# Designing a minibinder for adenine phosphoribosyltransferase

The target is adenine phosphoribosyltransferase from Coccinellidae.

Target sequence: MDIKDSKNDKLETLKQKVQLLEDNLEYFPDFPKEGILYSEMFKILRTPELFSMLLDLMVDTAKEFDPKPDVIVGIDSKGFLFGPLIALELKLPFVPIRKRGKLPGKVISASYELEYGTDTMEMQEGSIQEGQNAVLVDDCLATGGTLECASELVKAMGGNLLGCLVVTEKYELDGYKKLNCIVKSIMKVK

Starting binder: SLAEYMLDVLIQIIVFGKDADRLKEFKKAVKGDPEAQRLIDEVLNASYSEYEKAAQKLFDYVLENQ

The predicted pose of the binder on its target:
Amino acid sequence: MDIKDSKNDKLETLKQKVQLLEDNLEYFPDFPKEGILYSEMFKILRTPELFSMLLDLMVDTAKEFDPKPDVIVGIDSKGFLFGPLIALELKLPFVPIRKRGKLPGKVISASYELEYGTDTMEMQEGSIQEGQNAVLVDDCLATGGTLECASELVKAMGGNLLGCLVVTEKYELDGYKKLNCIVKSIMKVK
Amino acid sequence: SLAEYMLDVLIQIIVFGKDADRLKEFKKAVKGDPEAQRLIDEVLNASYSEYEKAAQKLFDYVLENQ
Repeated sequence: MDIKDSKNDKLETLKQKVQLLEDNLEYFPDFPKEGILYSEMFKILRTPELFSMLLDLMVDTAKEFDPKPDVIVGIDSKGFLFGPLIALELKLPFVPIRKRGKLPGKVISASYELEYGTDTMEMQEGSIQEGQNAVLVDDCLATGGTLECASELVKAMGGNLLGCLVVTEKYELDGYKKLNCIVKSIMKVK
Repeated sequence: SLAEYMLDVLIQIIVFGKDADRLKEFKKAVKGDPEAQRLIDEVLNASYSEYEKAAQKLFDYVLENQ
């Protein structure tokens, strides 16, 4: 098989896997508020073959960061569905970012804007070592506020933020503009 | 080869997201190919909604010239 056929096959195979996962996303209009089209991935998680495919794509994508990741950082709560699994497969440590008050010991905190006020996220001091290459993992990039806040925490800990890896990206919201790092998304949705 | 490496990276860019640092690296590597440089600049300068189309054009160019 020549290089042209091999590379076209690889690209088409990845596109087909992404399309299959996209076909199994569920959409709920007017949730949690009127006018929102909420995308949900739990049907994929309930379907072991699709869950395995999604996880394999995320693991392979995490491997493509350069330099290689030293730590996977997952964001409360849905980043916890993927971050530990990716970390385990790559034999890397997993570090959680949690909402205020959920972590013991000394923490570093950062806040971000919500529609109705602010929210605060925390990381334990020393959970990332100076100069470690980190990848942030979450389920969705929407407006980018959560990931921007998480990025600040990683940098405040002395980590080197390689980028963000998300399952879905609501590309029309331009959330990537809040981020000063690479964003990798398995699926782009509206 | 350089072409094979570029193609693997472009597959990742098309499907999972833009990587400006690697594109700049490629631009240096293809100094003798003005069309490749122009296509790389199109990807670098493309809006977030348009970079996949630009990356596909670069991918097709590299395939056809290897």

Every structure and binding outcome here is a computed prediction, not a laboratory measurement.

Candidate 1. Owing to I14F and L63I, the modelled complex weakens sharply, so the starting design remains the baseline. Originally, binder Ile14 in helix 1 rests on target Leu11, and Leu63 in helix 4 on target Lys4. The candidate cannot be placed reliably, and neither substitution can be blamed alone.

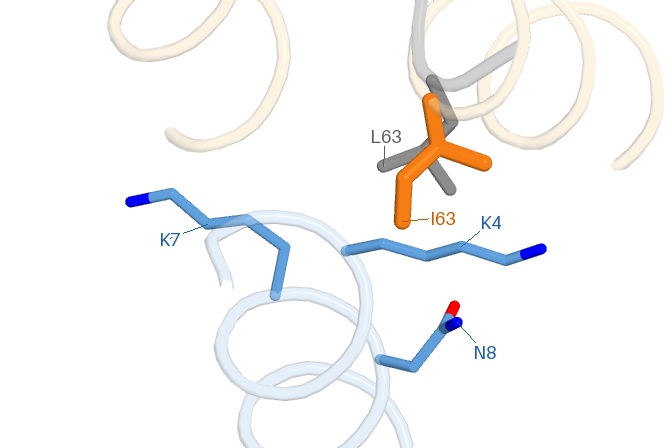
L63I, with the old side chain in gray, the new in orange, and target Lys4, Lys7 and Asn8 in blue. Throughout, dashed lines are the polar contacts of just the one model drawn; the text counts only contacts that most of the models share.

Candidate 2. The binder is altered by F59L, and its predicted grip loosens. In helix 4, Phe59 lies against target Lys7 and Leu11, whereas leucine only grazes Leu11. The broad ring probably covers surface that the smaller side chain cannot.

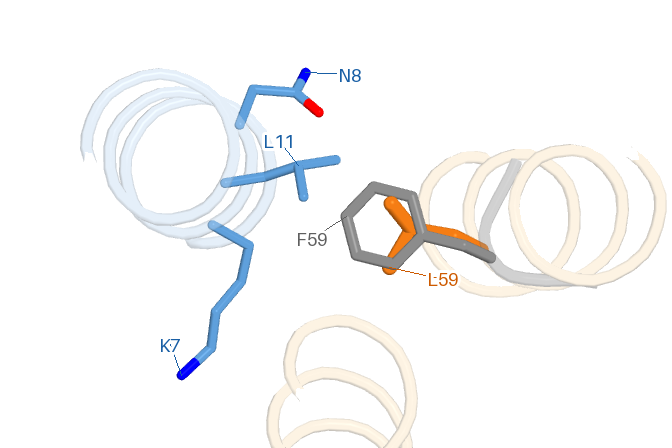
F59L beside target Lys7, Asn8 and Leu11.

Candidate 3. Grafting F16E onto the baseline greatly loosens its predicted grip. Phe16, ending binder helix 1, nestles against target Leu14 and Ile186 and makes a backbone-to-backbone hydrogen bond with target Ser185. Glutamate yields no dependable pose, plausibly because a charge suits these oily neighbours poorly.

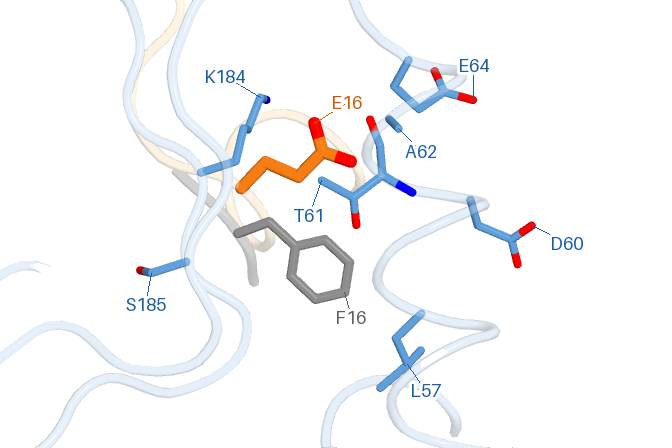
F16E laid onto the baseline's pose, near target Leu57, Thr61, Lys184 and Ser185.

Candidate 4. Owing to L63Y, the modelled complex weakens. Like leucine, tyrosine touches target Lys4, and it adds contact with target Asn8 and hydrogen bonds to target Asp5 and the backbone of Lys4 and Asp5. These richer contacts do not explain the decline.

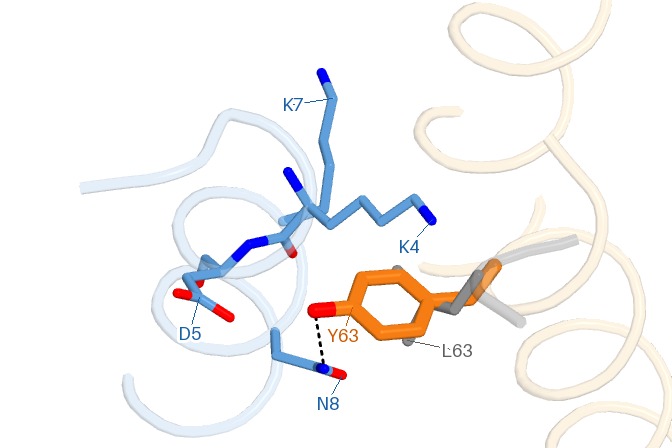
L63Y among target Lys4, Asp5, Lys7 and Asn8.

Candidate 5. The binder is altered by E50D and E64D. Its predicted grip tightens, and both join the baseline. Loop position 50 has no steady target contact before or after, while position 64 in helix 4 keeps its salt bridge to target Lys4. Binder Tyr51 even loses its hydrogen bond to target Lys188, leaving the gain unexplained.

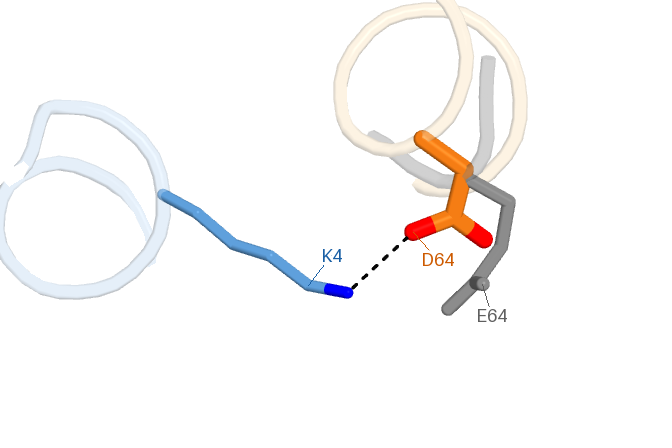
E64D next to target Lys4.

Candidate 6. Grafting Q56W onto the baseline severely weakens its computed hold. Gln56 in binder helix 4 only brushes target Leu11 and Lys15, yet with tryptophan no reliable pose emerges. There may be too little room for so large a ring.

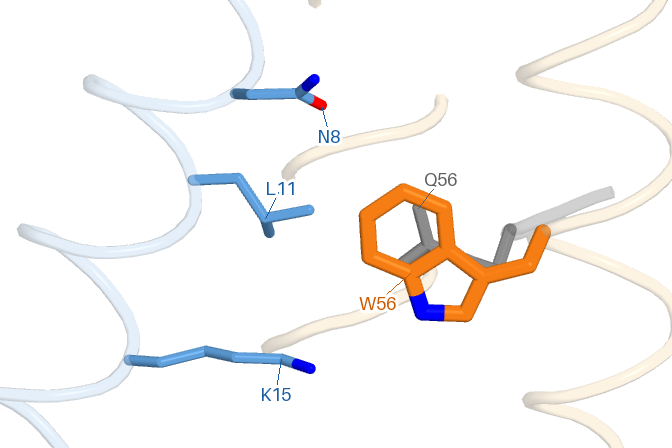
Q56W with target Asn8, Leu11 and Lys15.

Candidate 7. With F16Y, the complex is predicted to stay about as strong, and the baseline keeps phenylalanine. Tyrosine preserves the contacts with target Ser185 and Ile186 but trades target Leu14 for Thr61 and Lys184. Binder Gly17 loses its backbone hydrogen bond to that lysine, so gains and losses may cancel.

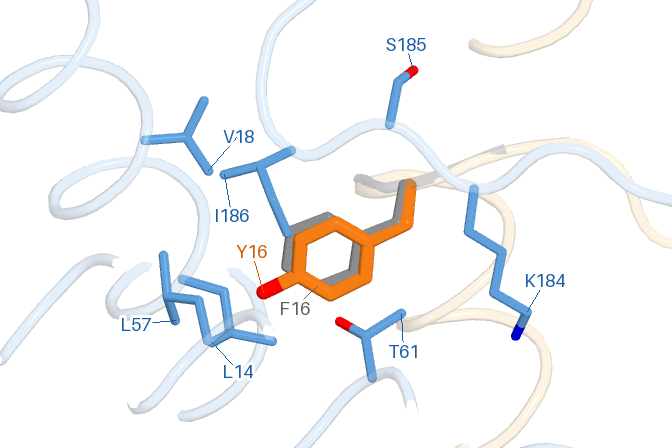
F16Y amid target Leu14, Thr61, Lys184, Ser185 and Ile186.

Candidate 8. The binder is altered by F16L and D19L, and its expected grip becomes far looser. The ring at position 16 disappears, as does the charge of loop residue Asp19, which lies against target Ile182. Either loss could matter, and there is no trustworthy pose to interpret.

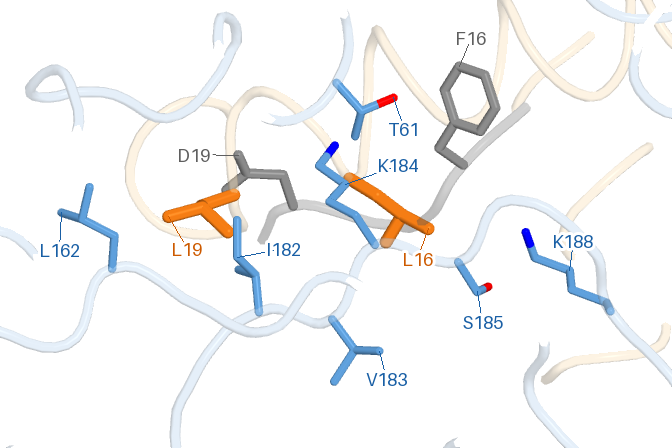
F16L and D19L laid onto the baseline's pose, near target Thr61, Ile182, Lys184 and Ser185.

Candidate 9. Grafting Y48W onto the baseline loosens its predicted grip. From a binder loop, Tyr48 hydrogen-bonds to target Glu169 and leans on target Tyr171 and Tyr176. Tryptophan contacts only Tyr171 and Lys188 on the target, suggesting that tyrosine's hydroxyl and shape both count.

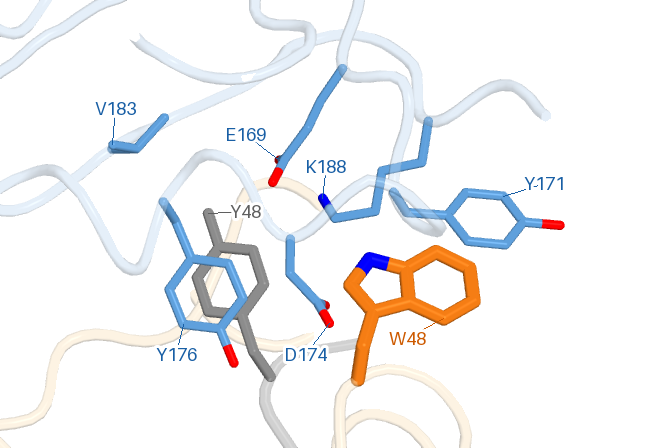
Y48W with target Glu169, Tyr171, Tyr176 and Lys188.

Candidate 10. Owing to L63F and Q66G, the modelled complex weakens greatly. Position 63 leaves target Lys7 for Asp5 and Asn8, and the binder's last residue lets go of target Ile3. Salt bridges from binder Asp8 and Asp64 to target Lys10 and Lys4 also vanish, along with binder Gly17's hydrogen bond, suggesting that the pair disturbs the wider interface.

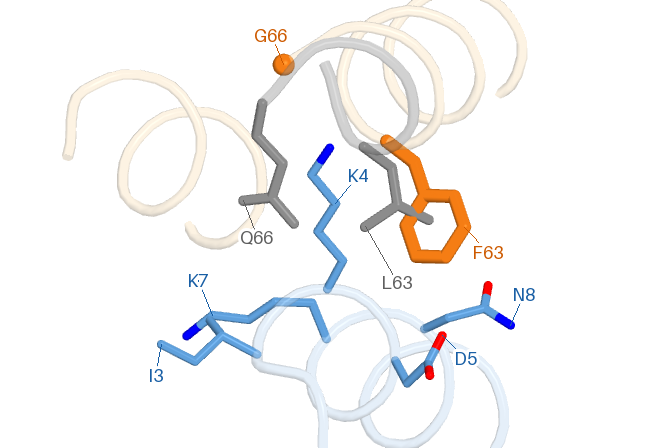
L63F and Q66G near target Ile3, Lys4, Asp5, Lys7 and Asn8.

Candidate 11. The binder is altered by K18P. Its predicted grip tightens, making this the new baseline. In the loop after helix 1, lysine skims target Ile182, while proline also brushes target Val183 and Lys184. Binder Tyr51 regains its hydrogen bond to target Lys188. With such light contact, proline may help mainly by stiffening the loop.

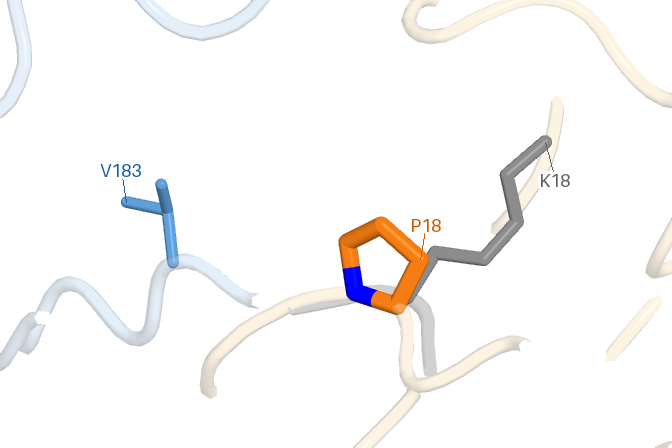
K18P beside target Val183.

Candidate 12. Grafting P18K and D50E onto the baseline loosens its computed hold. Neither restored residue touches the target steadily, and binder Arg22 loses contact with target Asp66. This fits a useful role for proline, although the two reversals cannot be separated here.

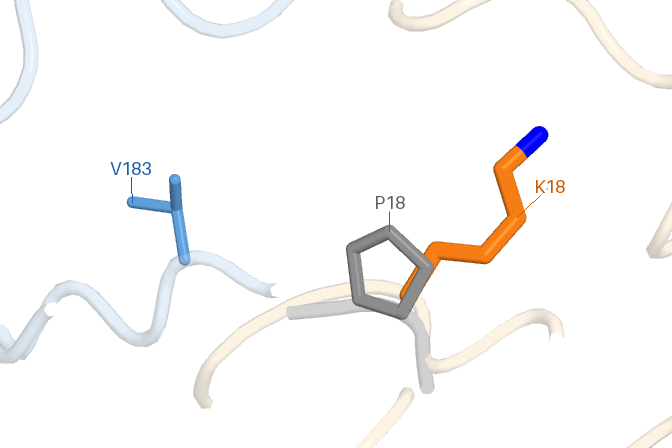
P18K beside target Val183.

Candidate 13. Owing to F59H, the predicted complex weakens. Phenylalanine's packing against target Lys7 and Leu11 gives way to glancing contact with target Asn8 and Leu11, though binder Ile11 gains contact with that lysine. A smaller, more polar ring seems an inadequate replacement.

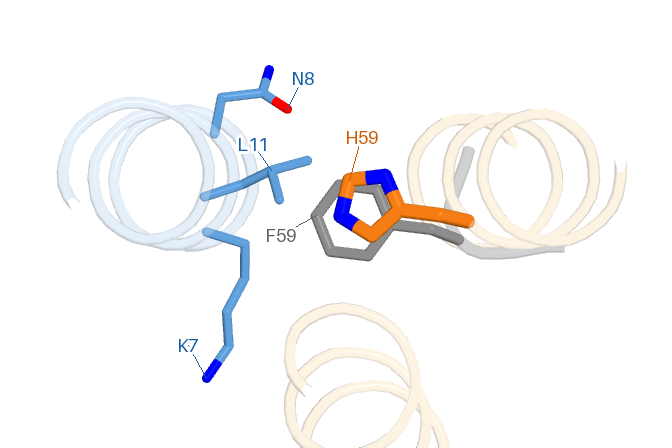
F59H facing target Lys7, Asn8 and Leu11.

Candidate 14. The binder is altered by E25D and F59H, and its expected grip loosens. Shortening Glu25 in helix 2 removes a close approach to the like-charged target Asp66, but His59 again makes only faint contacts. Any relief from repulsion apparently fails to offset the histidine.

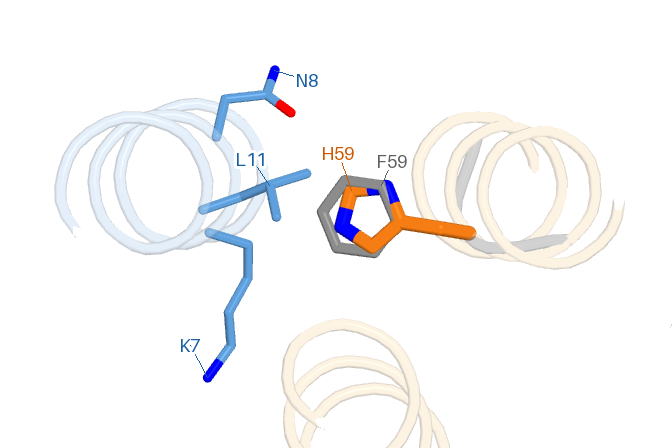
F59H in this candidate, with target Lys7, Asn8 and Leu11.

Candidate 15. Grafting Y48I onto the baseline loosens its predicted grip drastically. Isoleucine touches target Tyr171 and Tyr176, with a backbone hydrogen bond to the latter, but loses target Glu169. Tryptophan loses the same partner, which supports the idea that tyrosine's hydrogen bond matters.

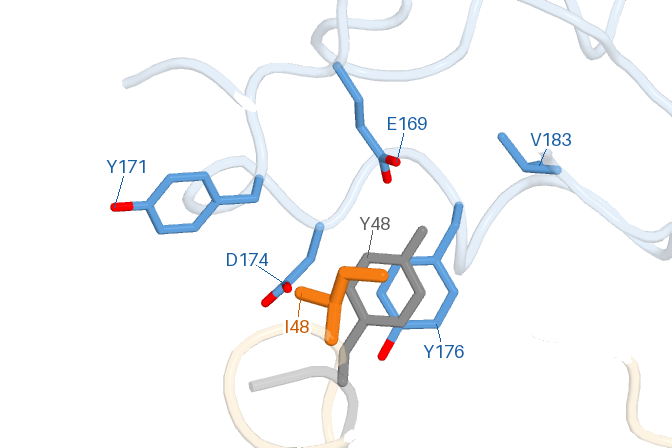
Y48I near target Glu169, Tyr171 and Tyr176.

Candidate 16. Owing to R22K, the modelled complex weakens. Arg22 in binder helix 2 lies against target Asp66 and hydrogen-bonds to the backbone of target Glu64. Lysine gains a salt bridge to that aspartate but drops the backbone bond, so arginine's reach probably matters beyond its charge.

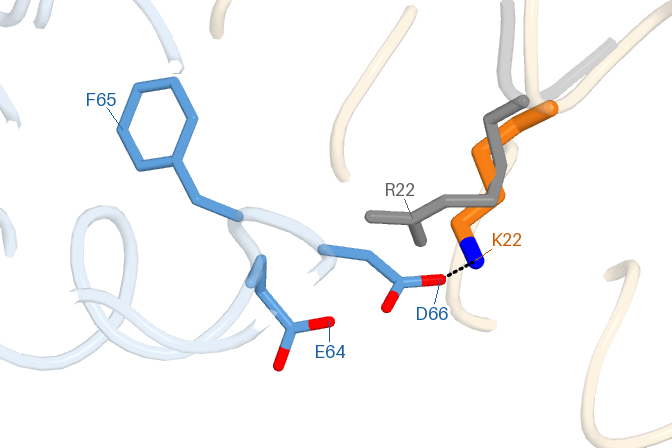
R22K alongside target Glu64, Phe65 and Asp66.

Candidate 17. The binder is altered by L7V. Its predicted grip stays much as it was, and the baseline retains leucine. Either side chain reaches from helix 1 to target Lys7, so a smaller hydrophobic group appears sufficient. Binder Phe59 also picks up contact with target Asn8.

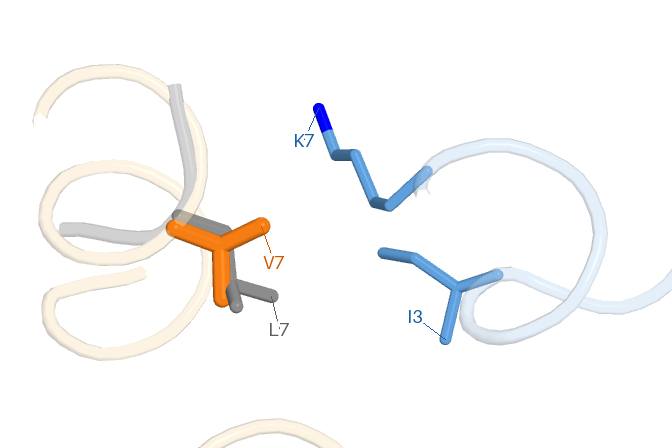
L7V with target Ile3 and Lys7.

Candidate 18. Grafting Q12N onto the baseline improves its predicted grip, and the substitution is kept. In helix 1, asparagine retains glutamine's contact with target Glu64 and adds a hydrogen bond to target Lys184, while binder Ile11 settles against target Lys7. The shorter side chain may position its amide better.

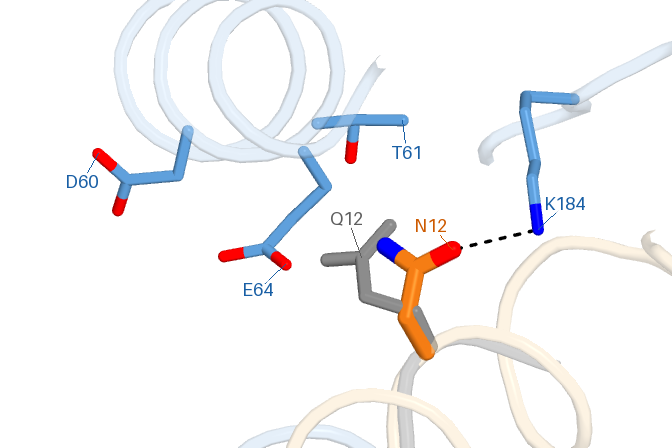
Q12N among target Asp60, Thr61, Glu64 and Lys184.

The best design overall is candidate 18, which carries Q12N, K18P, E50D and E64D and is predicted to bind far better than the starting design.

Final binder: SLAEYMLDVLINIIVFGPDADRLKEFKKAVKGDPEAQRLIDEVLNASYSDYEKAAQKLFDYVLDNQ

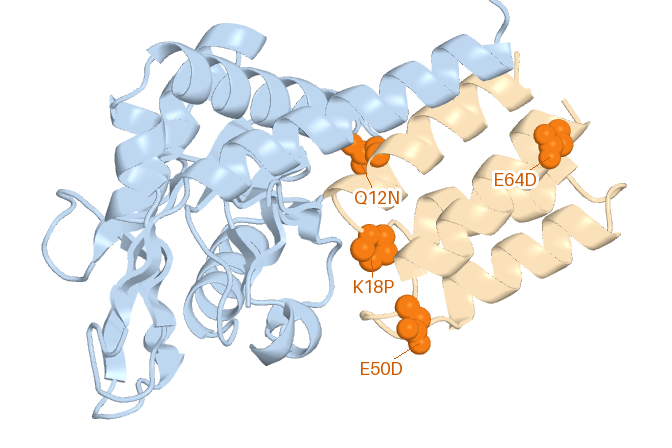
The whole final complex, with the target in pale blue, the binder in pale orange and the side chains that differ from the start as orange spheres.

The predictions favor a binder that covers the target's Lys7, Leu11 and Leu14 with hydrophobic side chains, supplied here by Leu7, Ile11, Ile14, Val15, Phe16 and Phe59. Binder position 59 does best with phenylalanine, position 16 accepts phenylalanine or tyrosine, and position 7 tolerates valine.

Around that core, they favor well-placed polar groups: binder Tyr48 for target Glu169, Arg22 for the backbone of target Glu64, and Asn12 for target Lys184. Binder Asp8 and Asp64 pair with the target's N-terminal lysines, and proline suits loop position 18. The aspartates at binder positions 50 and 64 are supported only as a pair.

On the binder, the predictions argue against a negative charge at 16, tryptophan at 56, smaller side chains at 59, and replacements at 22 or 48 that give up the original hydrogen bonds. They also prefer leucine to tyrosine at 63, where extra contacts come with weaker predicted binding.